# A nanobody against a DUF2019 protein: side chains at a helical interface

A tryptophan lies among the helices that form the binding site on our target, a DUF2019 domain-containing protein from Pseudomonadota. It shares the site with a histidine, several tyrosines and a stretch of aliphatic side chains. All structures and binding effects here come from computer modelling, and none has been measured.

Target sequence: MKFNNVAQAIQYFEKYSDIHGKATLEGNYKLANSSYKKIVSAKNYLLSMDEIDSLEVLLHSKSNSVINWAASYLLFSKNFSEISQEKLAEIANTSDIFGLAAETILSEWKLGNLSLEN

Starting nanobody: QVQLQESGGGLVQPGGSLRLSCAASGFTFSDYIMYWVRQAPEKGLEWVSTINLDGSKAYYKDSVKGRFTVSRDNAKNTLYLQMNSLKPEDAAQYYCARLKVPKDGPPYMDYRGQGTQVTVSS

A model of the two together, with the target as the first chain:
């Protein structure tokens, strides 16, 4: 999908990061992999527009999968890195796969292993 | 090339035990969060259990908690699932899968093995 504006890219990101989480819970790896590609396409559009910070609204999602995805990119934001780490630390306390994902993201961040590039 | 090979399935009676193994090759096993998923006939895939990179934390579907134990031996590139107190509803094709830890997002599933059959009948 080609994006017409930032708002459309954020809605697409939110949709597929939620679908990715549900697919992961169900072991539906084909849907999880296709959703990953769609999330990355929205992220790349937002980067090209210098609008990665616009993902901040998604840190307030009811979906821990959406928060994990948005926070993993907002870790690189000067404005939102600290709050993204706090959100991930909160999710890391849950006893589910999204808590494991959040803990893994934070660990990889501390090691310097994360990147905005594919 | 990436390979995941499950083994250890078979026929057991209700209340019995099985230990599944998943031999991994073609990738750095310790870089991947590992999954067990299962599929009963004419049903969708169902998540069973997940284990983190070093094996220090494990997560289970509620219906298998206390009966199933996931573990890994990173030196042997092998994932395990100990299944105790097996019930008829546990009968399924069991698959191991890896979660990729990408540089650009949260972990996601990118490969699944061929599976091993578990049958539970009296």
């Amino acid at each position: 999908m080609k994006f017409n504006n930032v708002a459309q890219a954020i809605q697409y990101f939110e949709k597929y990061s939620d679908i990715h989480g549900k697919a992961t819970l169900e072991g539906n790896y084909k849907l999880a992999n296709s959703s990953y590609k769609k999330i990355v396409s929205a992220k790349n559009y937002l980067l090209s527009m210098d609008e990665i910070d616009s993902l901040e609204v998604l840190l307030h999602s009811k979906s821990n999968s959406v928060i994990n995805w948005a926070a993993s990119y907002l870790l690189f934001s000067k404005n939102f890195s600290e709050i993204s780490q706090e959100k991930l630390a909160e999710i890391a306390n849950t006893s589910d796969i999204f808590g494991l994902a959040a803990e893994t993201i934070l660990s990889e961040w501390k090691l310097g292993n994360l990147s905005l590039e594919n | 090339q990436v390979q995941l090979q499950e083994s250890g399935g078979g026929l057991v009676q209700p209340g019995g035990s099985l230990r599944l193994s998943c031999a991994a090759s073609g990738f750095t096993f310790s870089d991947y969060i590992m999954y067990w998923v299962r599929q009963a006939p004419e049903k969708g895939l169902e998540w069973v259990s997940t284990i983190n990179l070093d094996g220090s934390k494990a997560y289970y579907k509620d219906s298998v908690k206390g009966r199933f134990t996931v573990s890994r031996d990173n030196a042997k590139n092998t994932l395990y699932l100990q299944m105790n107190s097996l019930k008829p509803e546990d009968a399924a094709q069991y698959y191991c899968a890896r979660l990729k830890v990408p540089k650009d997002g949260p972990p996601y599933m990118d490969y699944r093995g061929q599976g091993t059959q578990v049958t539970v009948s009296s």

Numbering runs sequentially along each chain, with no antibody scheme. At the start, the binder's CDR3 loop lies across that tryptophan, target W69, and reaches target H20, Y29 and Y36. CDR1 and CDR2 cover target I97 and L100, and binder K57 forms a salt bridge with target E103. Each step edits the current lead, the best design so far, and is compared with it.

## The end of CDR3, by target H20 and N33

The first step, Y108T, gives a large predicted gain. The binder's tyrosine rests against target H20, N33 and Y36. Threonine stays against H20 and Y36 and adds a hydrogen bond to the histidine, while binder L99 comes into contact with target I97. A short hydroxyl-bearing side chain probably suits this spot better than a bulky ring. Y108T is carried forward.

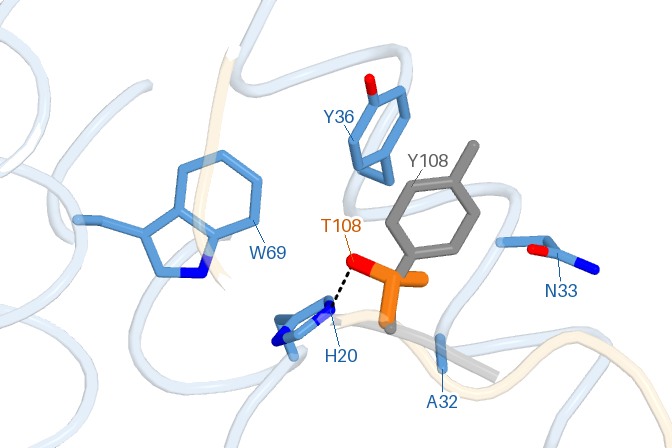
Y108T, with the old side chain in gray, the new one in orange, and target residues including H20, N33 and Y36 in blue. Here and below, any dashes link polar atoms that lie close in one sampled model; a bond that most other predictions lack is treated as absent in the text.

D110E brings a large predicted loss. The binder's aspartate only grazes target Y29 and N33, and glutamate grazes N33 alone. Elsewhere, binder D104 gains a salt bridge with target K43, and binder L99 leaves target I97. Since the charge is unchanged, the extra length may be what disturbs the loop.

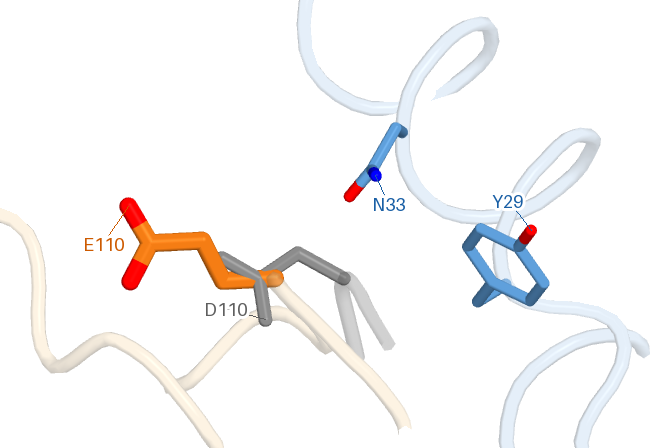
D110E beside target Y29 and N33.

With D110Y, the predicted loss is also large. Tyrosine makes the same faint contacts with target Y29 and N33 as aspartate, so its ring finds little new surface to cover. Binder L99 again parts from target I97.

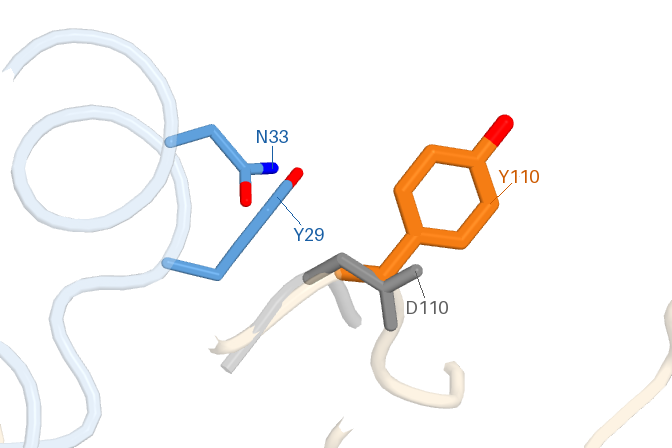
D110Y with target Y29 and N33.

## The tip of CDR3, by target W69 and S115

K103I results in a predicted loss. Either residue makes a backbone-to-backbone hydrogen bond with target S115. The differences lie farther off, where binder I33 loses target T104 and binder L99 loses target I97. Isoleucine branches close to the backbone and may alter how the loop sits.

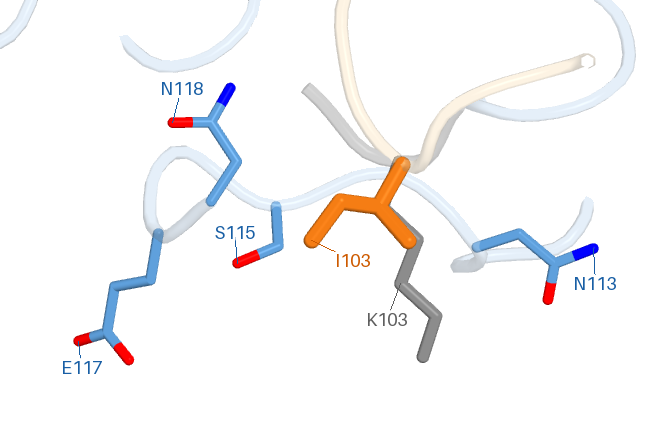
K103I near target N113, S115 and E117.

A predicted loss follows P106G. The binder's proline nestles against target N68, W69 and I105, whereas glycine merely brushes W69 and S72. Binder P107 gains a backbone hydrogen bond to target H20 but loses target T104. Removing the ring likely costs both nonpolar contact and loop stiffness.

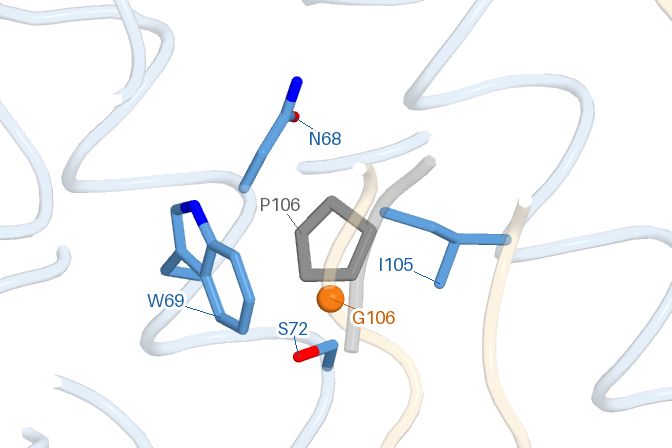
P106G among target N68, W69, S72 and I105.

D104M comes out as a predicted loss. The binder's aspartate hydrogen-bonds to target Y36, shares a backbone hydrogen bond with target Y73 and touches target N118. Methionine trades these for packing against target S72, Y73, F76, S115 and L116, while binder I33, L99 and T108 each give up contact elsewhere. Broader packing apparently cannot replace the polar bonds.

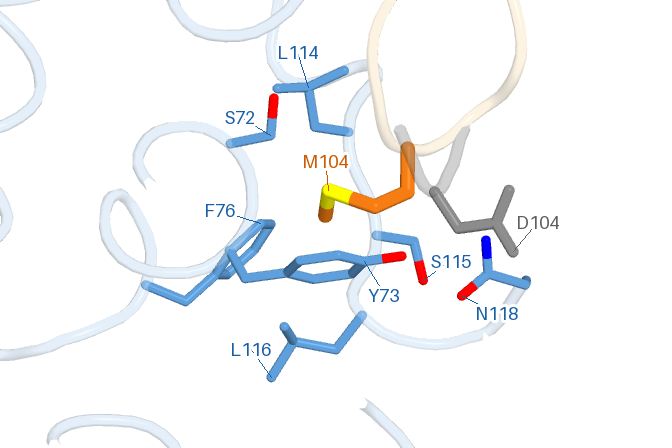
D104M with target S72, Y73, F76, S115 and L116.

P106F produces a large predicted loss. Phenylalanine keeps target N68 and W69 and reaches H20 and A101, but lets go of I105. Binder P102 and T108 both lose contact with target Y36, which suggests that fitting the aromatic ring displaces other parts of the loop.

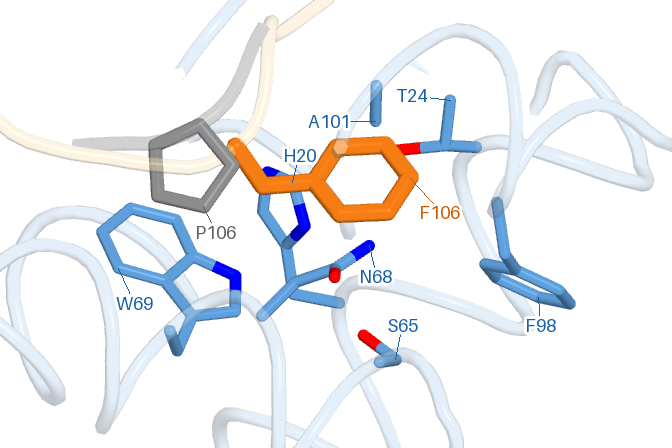
P106F among target H20, N68, W69 and A101.

K103R leaves the prediction about where it is. Arginine preserves the backbone bond with target S115 and also leans against that serine, while binder I33 loses target L100. Either long, positively charged side chain seems acceptable here, and the current lead keeps lysine.

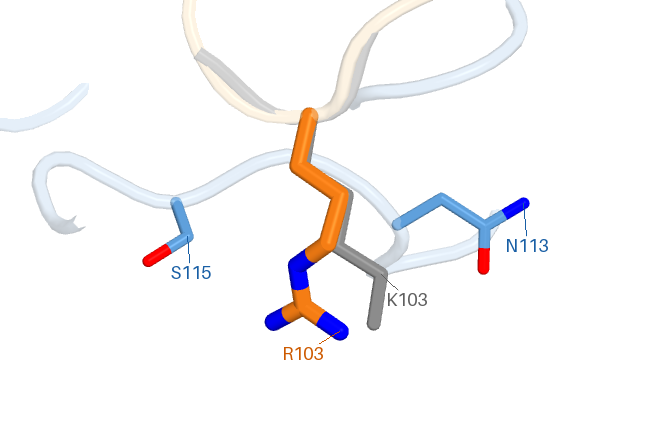
K103R beside target N113 and S115.

For G105L, the result is a large predicted loss. The binder's glycine lies just within reach of target W69, S72 and Y73. The leucine variant cannot be placed reliably on the target, so its contacts are unknown. Crowding is a plausible cause, though only an inference.

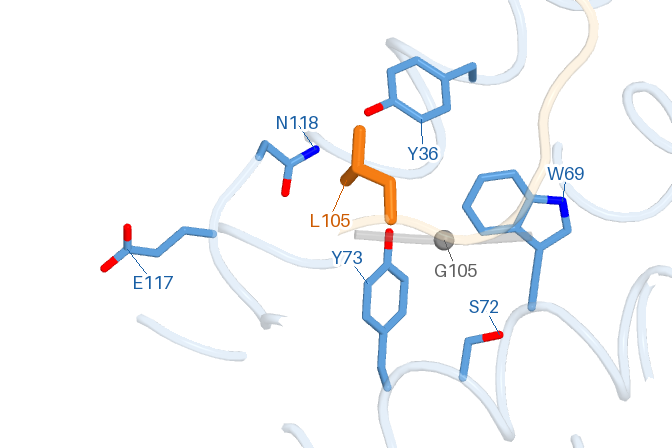
G105L with target Y36, W69, S72 and Y73.

## The edge around target Y29

D110R leads to a large predicted loss. Where aspartate has only glancing contacts, arginine hydrogen-bonds to target N33. Binder M109 adds a backbone hydrogen bond to the same residue and binder D104 pairs with target K43, although binder L99 loses target I97. These contacts do not readily explain the outcome: added polar bonds need not make a better design.

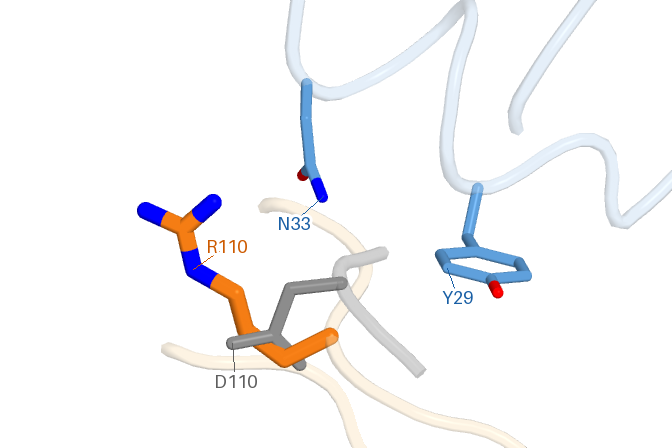
D110R next to target Y29 and N33.

M109P yields a large predicted gain. Methionine lies against target G27 and Y29, while proline settles among target T24, Y29 and A32, and binder Y35 takes up the contact with G27. Farther along, binder D104 gains a salt bridge with target K43 and rearranges its hydrogen bonds to target Y36 and Y73. The compact ring probably fits this surface closely while restraining the backbone. The current lead becomes Y108T+M109P.

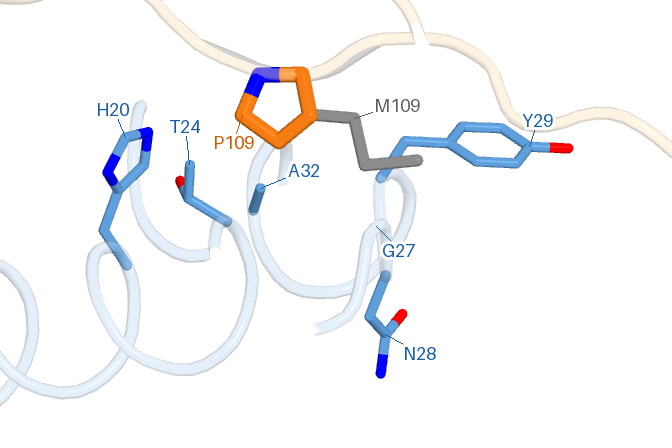
M109P among target T24, G27, Y29 and A32.

## The surface around target Y73 and W69

D104N makes no clear difference to the prediction. Asparagine retains aspartate's backbone hydrogen bond with target Y36 and its hydrogen bond to target Y73. It gives up target N118 and the salt bridge with target K43, and bonds to the backbone of target E117. Taken with D104M, this suggests that a short polar side chain matters more than the charge. Aspartate stays.

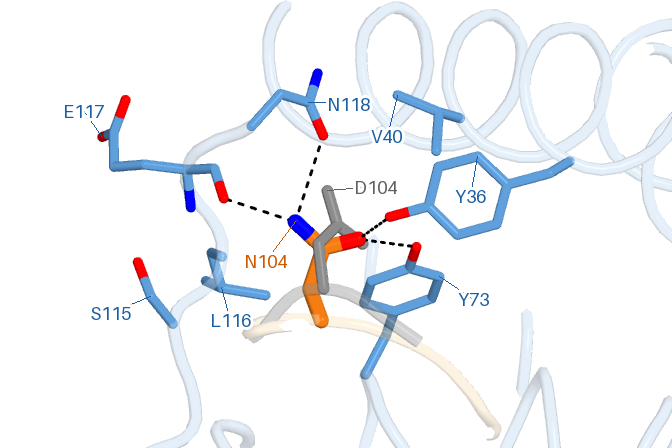
D104N with target Y36, Y73, E117 and N118.

P106W registers a predicted loss. Tryptophan keeps proline's contacts with target N68, W69 and I105 and extends to L88, A101 and A102. However, binder V101 loses target E108, binder P107 loses target T104, and binder D104 no longer rests against target Y73. As with phenylalanine, a larger ring seems to win surface at its neighbours' expense.

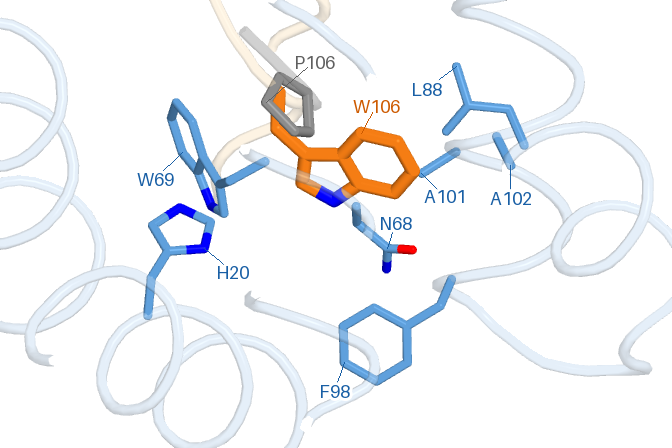
P106W among target N68, W69, L88, A101 and A102.

## CDR2, by target L100 and E103

After Y59F, the prediction is essentially level. Both rings cover target S95, D96 and L100, but phenylalanine lacks the hydroxyl that hydrogen-bonds to target E103. The ring therefore appears to do most of the work. The current lead retains tyrosine.

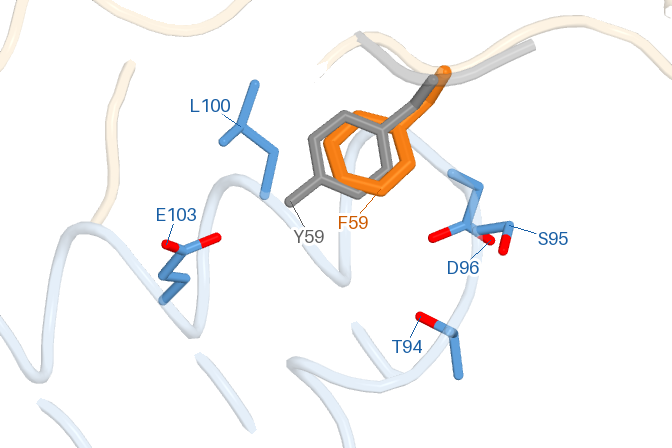
Y59F against target S95, D96, L100 and E103.

## CDR3 along the target's aromatic residues

P102L delivers a predicted gain. Proline and leucine both contact target Y36. Nearby, binder D104 now lies against that tyrosine, reshuffles its hydrogen bonds with target Y36 and Y73, and drops the salt bridge with target K43. Leucine may cover the aromatic ring better or let the backbone adjust, and the contacts cannot separate these explanations. The current lead is now Y108T+M109P+P102L.

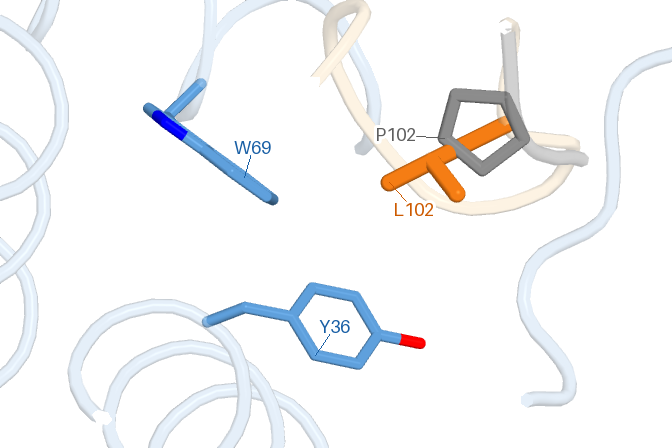
P102L beside target Y36 and W69.

A large predicted loss comes with D110W. Aspartate scarcely reaches target Y29, while tryptophan makes fuller contact with target N33, so direct contacts offer little explanation. Acidic, basic and aromatic replacements all fare poorly here, and all are bigger than aspartate. Its small size or its effect on loop shape may be what counts.

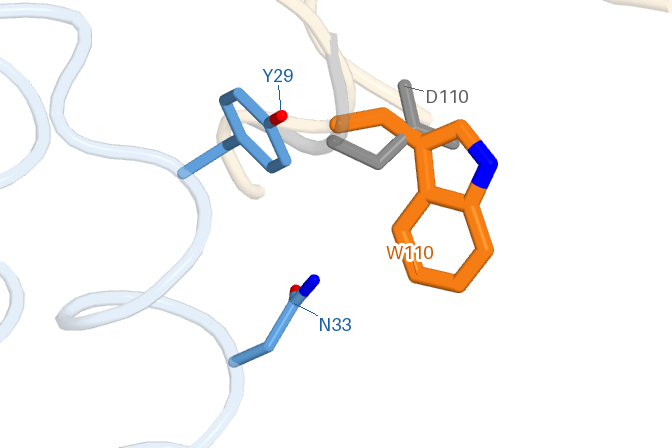
D110W near target Y29 and N33.

G105P causes a large predicted loss. Proline presses on target W69, which glycine only skims. Next door, binder D104 loses its packing with target Y36 and N118 and its backbone hydrogen bond with target Y73. Proline's restricted backbone probably cannot follow the turn that positions the aspartate.

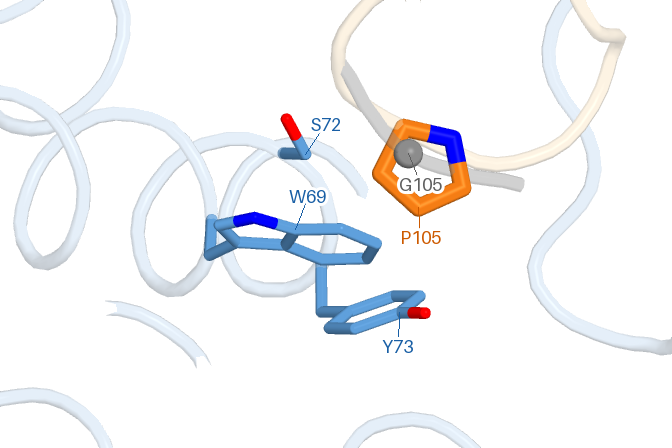
G105P with target W69, S72 and Y73.

G105A is predicted to be roughly neutral. Alanine's methyl group meets target Y36 and W69, replacing glycine's faint contacts. Binder T108 gains packing with target H20, while binder W47 loses target I97. There seems to be room for a methyl, though not for leucine's bulk or proline's ring. Glycine remains in the current lead.

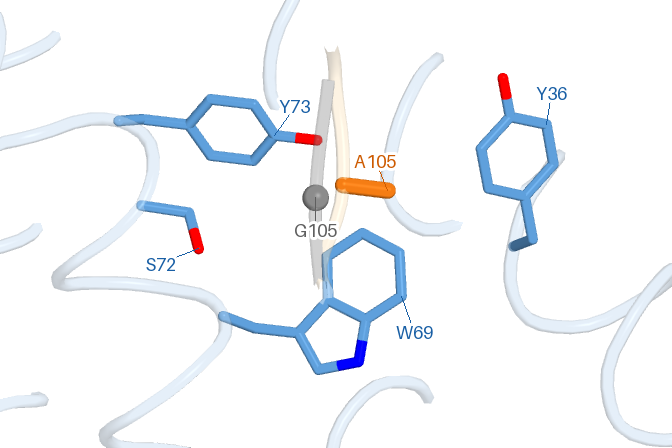
G105A among target Y36, W69, S72 and Y73.

Y111M shows neither a predicted gain nor a loss to speak of. Both side chains sit at the fringe of the interface, in marginal contact with target Y29, which may be why the swap matters so little. The edit is not carried forward.

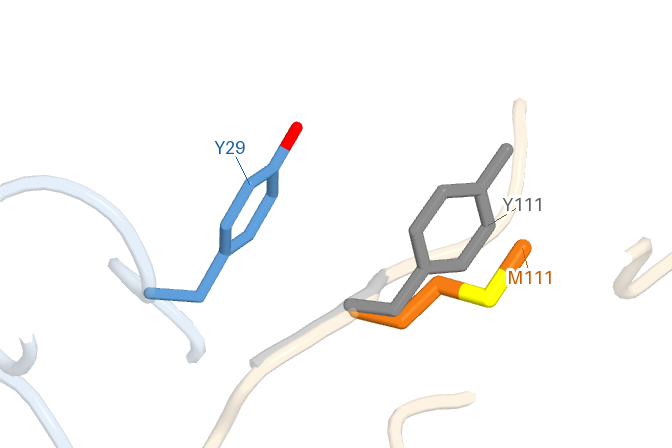
Y111M beside target Y29.

## The interface as a whole

The best design of the series is Y108T+M109P+P102L, a large predicted gain over the start, with a confidently modelled interface.

Final nanobody: QVQLQESGGGLVQPGGSLRLSCAASGFTFSDYIMYWVRQAPEKGLEWVSTINLDGSKAYYKDSVKGRFTVSRDNAKNTLYLQMNSLKPEDAAQYYCARLKVLKDGPPTPDYRGQGTQVTVSS

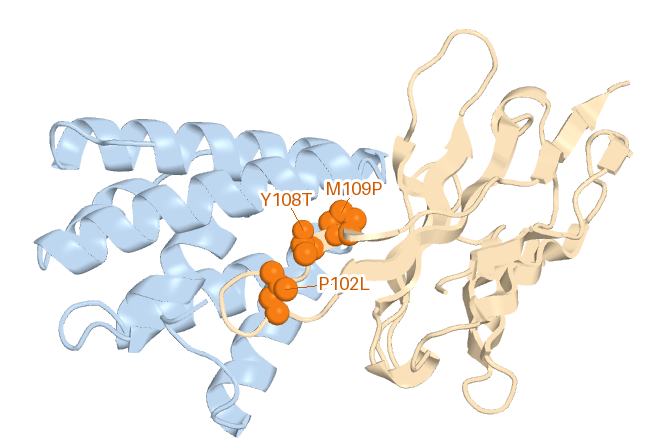
The whole final complex, with the target in pale blue, the binder in pale orange and the side chains that differ from the start as orange spheres.

The predictions favor a CDR3 that fits closely around the target's aromatic residues. The largest gains come from threonine at binder position 108, hydrogen-bonded to target H20, and proline at 109, seated among target T24, Y29 and A32. Leucine at binder position 102 adds a further gain beside target Y36.

At the tip of the binder's loop, they favor lysine or arginine at 103, a short polar residue at 104 to bond with target Y36 and Y73, glycine or alanine at 105, and proline at 106 against target W69 and I105. Aspartate is preferred at binder position 110, despite its slight contact. Outside CDR3, binder I33, Y35, W47, T50 and Y59 cover the patch around target I97 and L100, and binder K57 pairs with target E103. Of these, only position 59 is varied, and tyrosine and phenylalanine serve about equally.

In the binder, the predictions argue against isoleucine at 103, methionine at 104, leucine or proline at 105, glycine or large aromatics at 106, and larger residues at 110. Several of these add local contacts while disturbing others, so on this target a side chain is best judged by how the whole loop sits around it.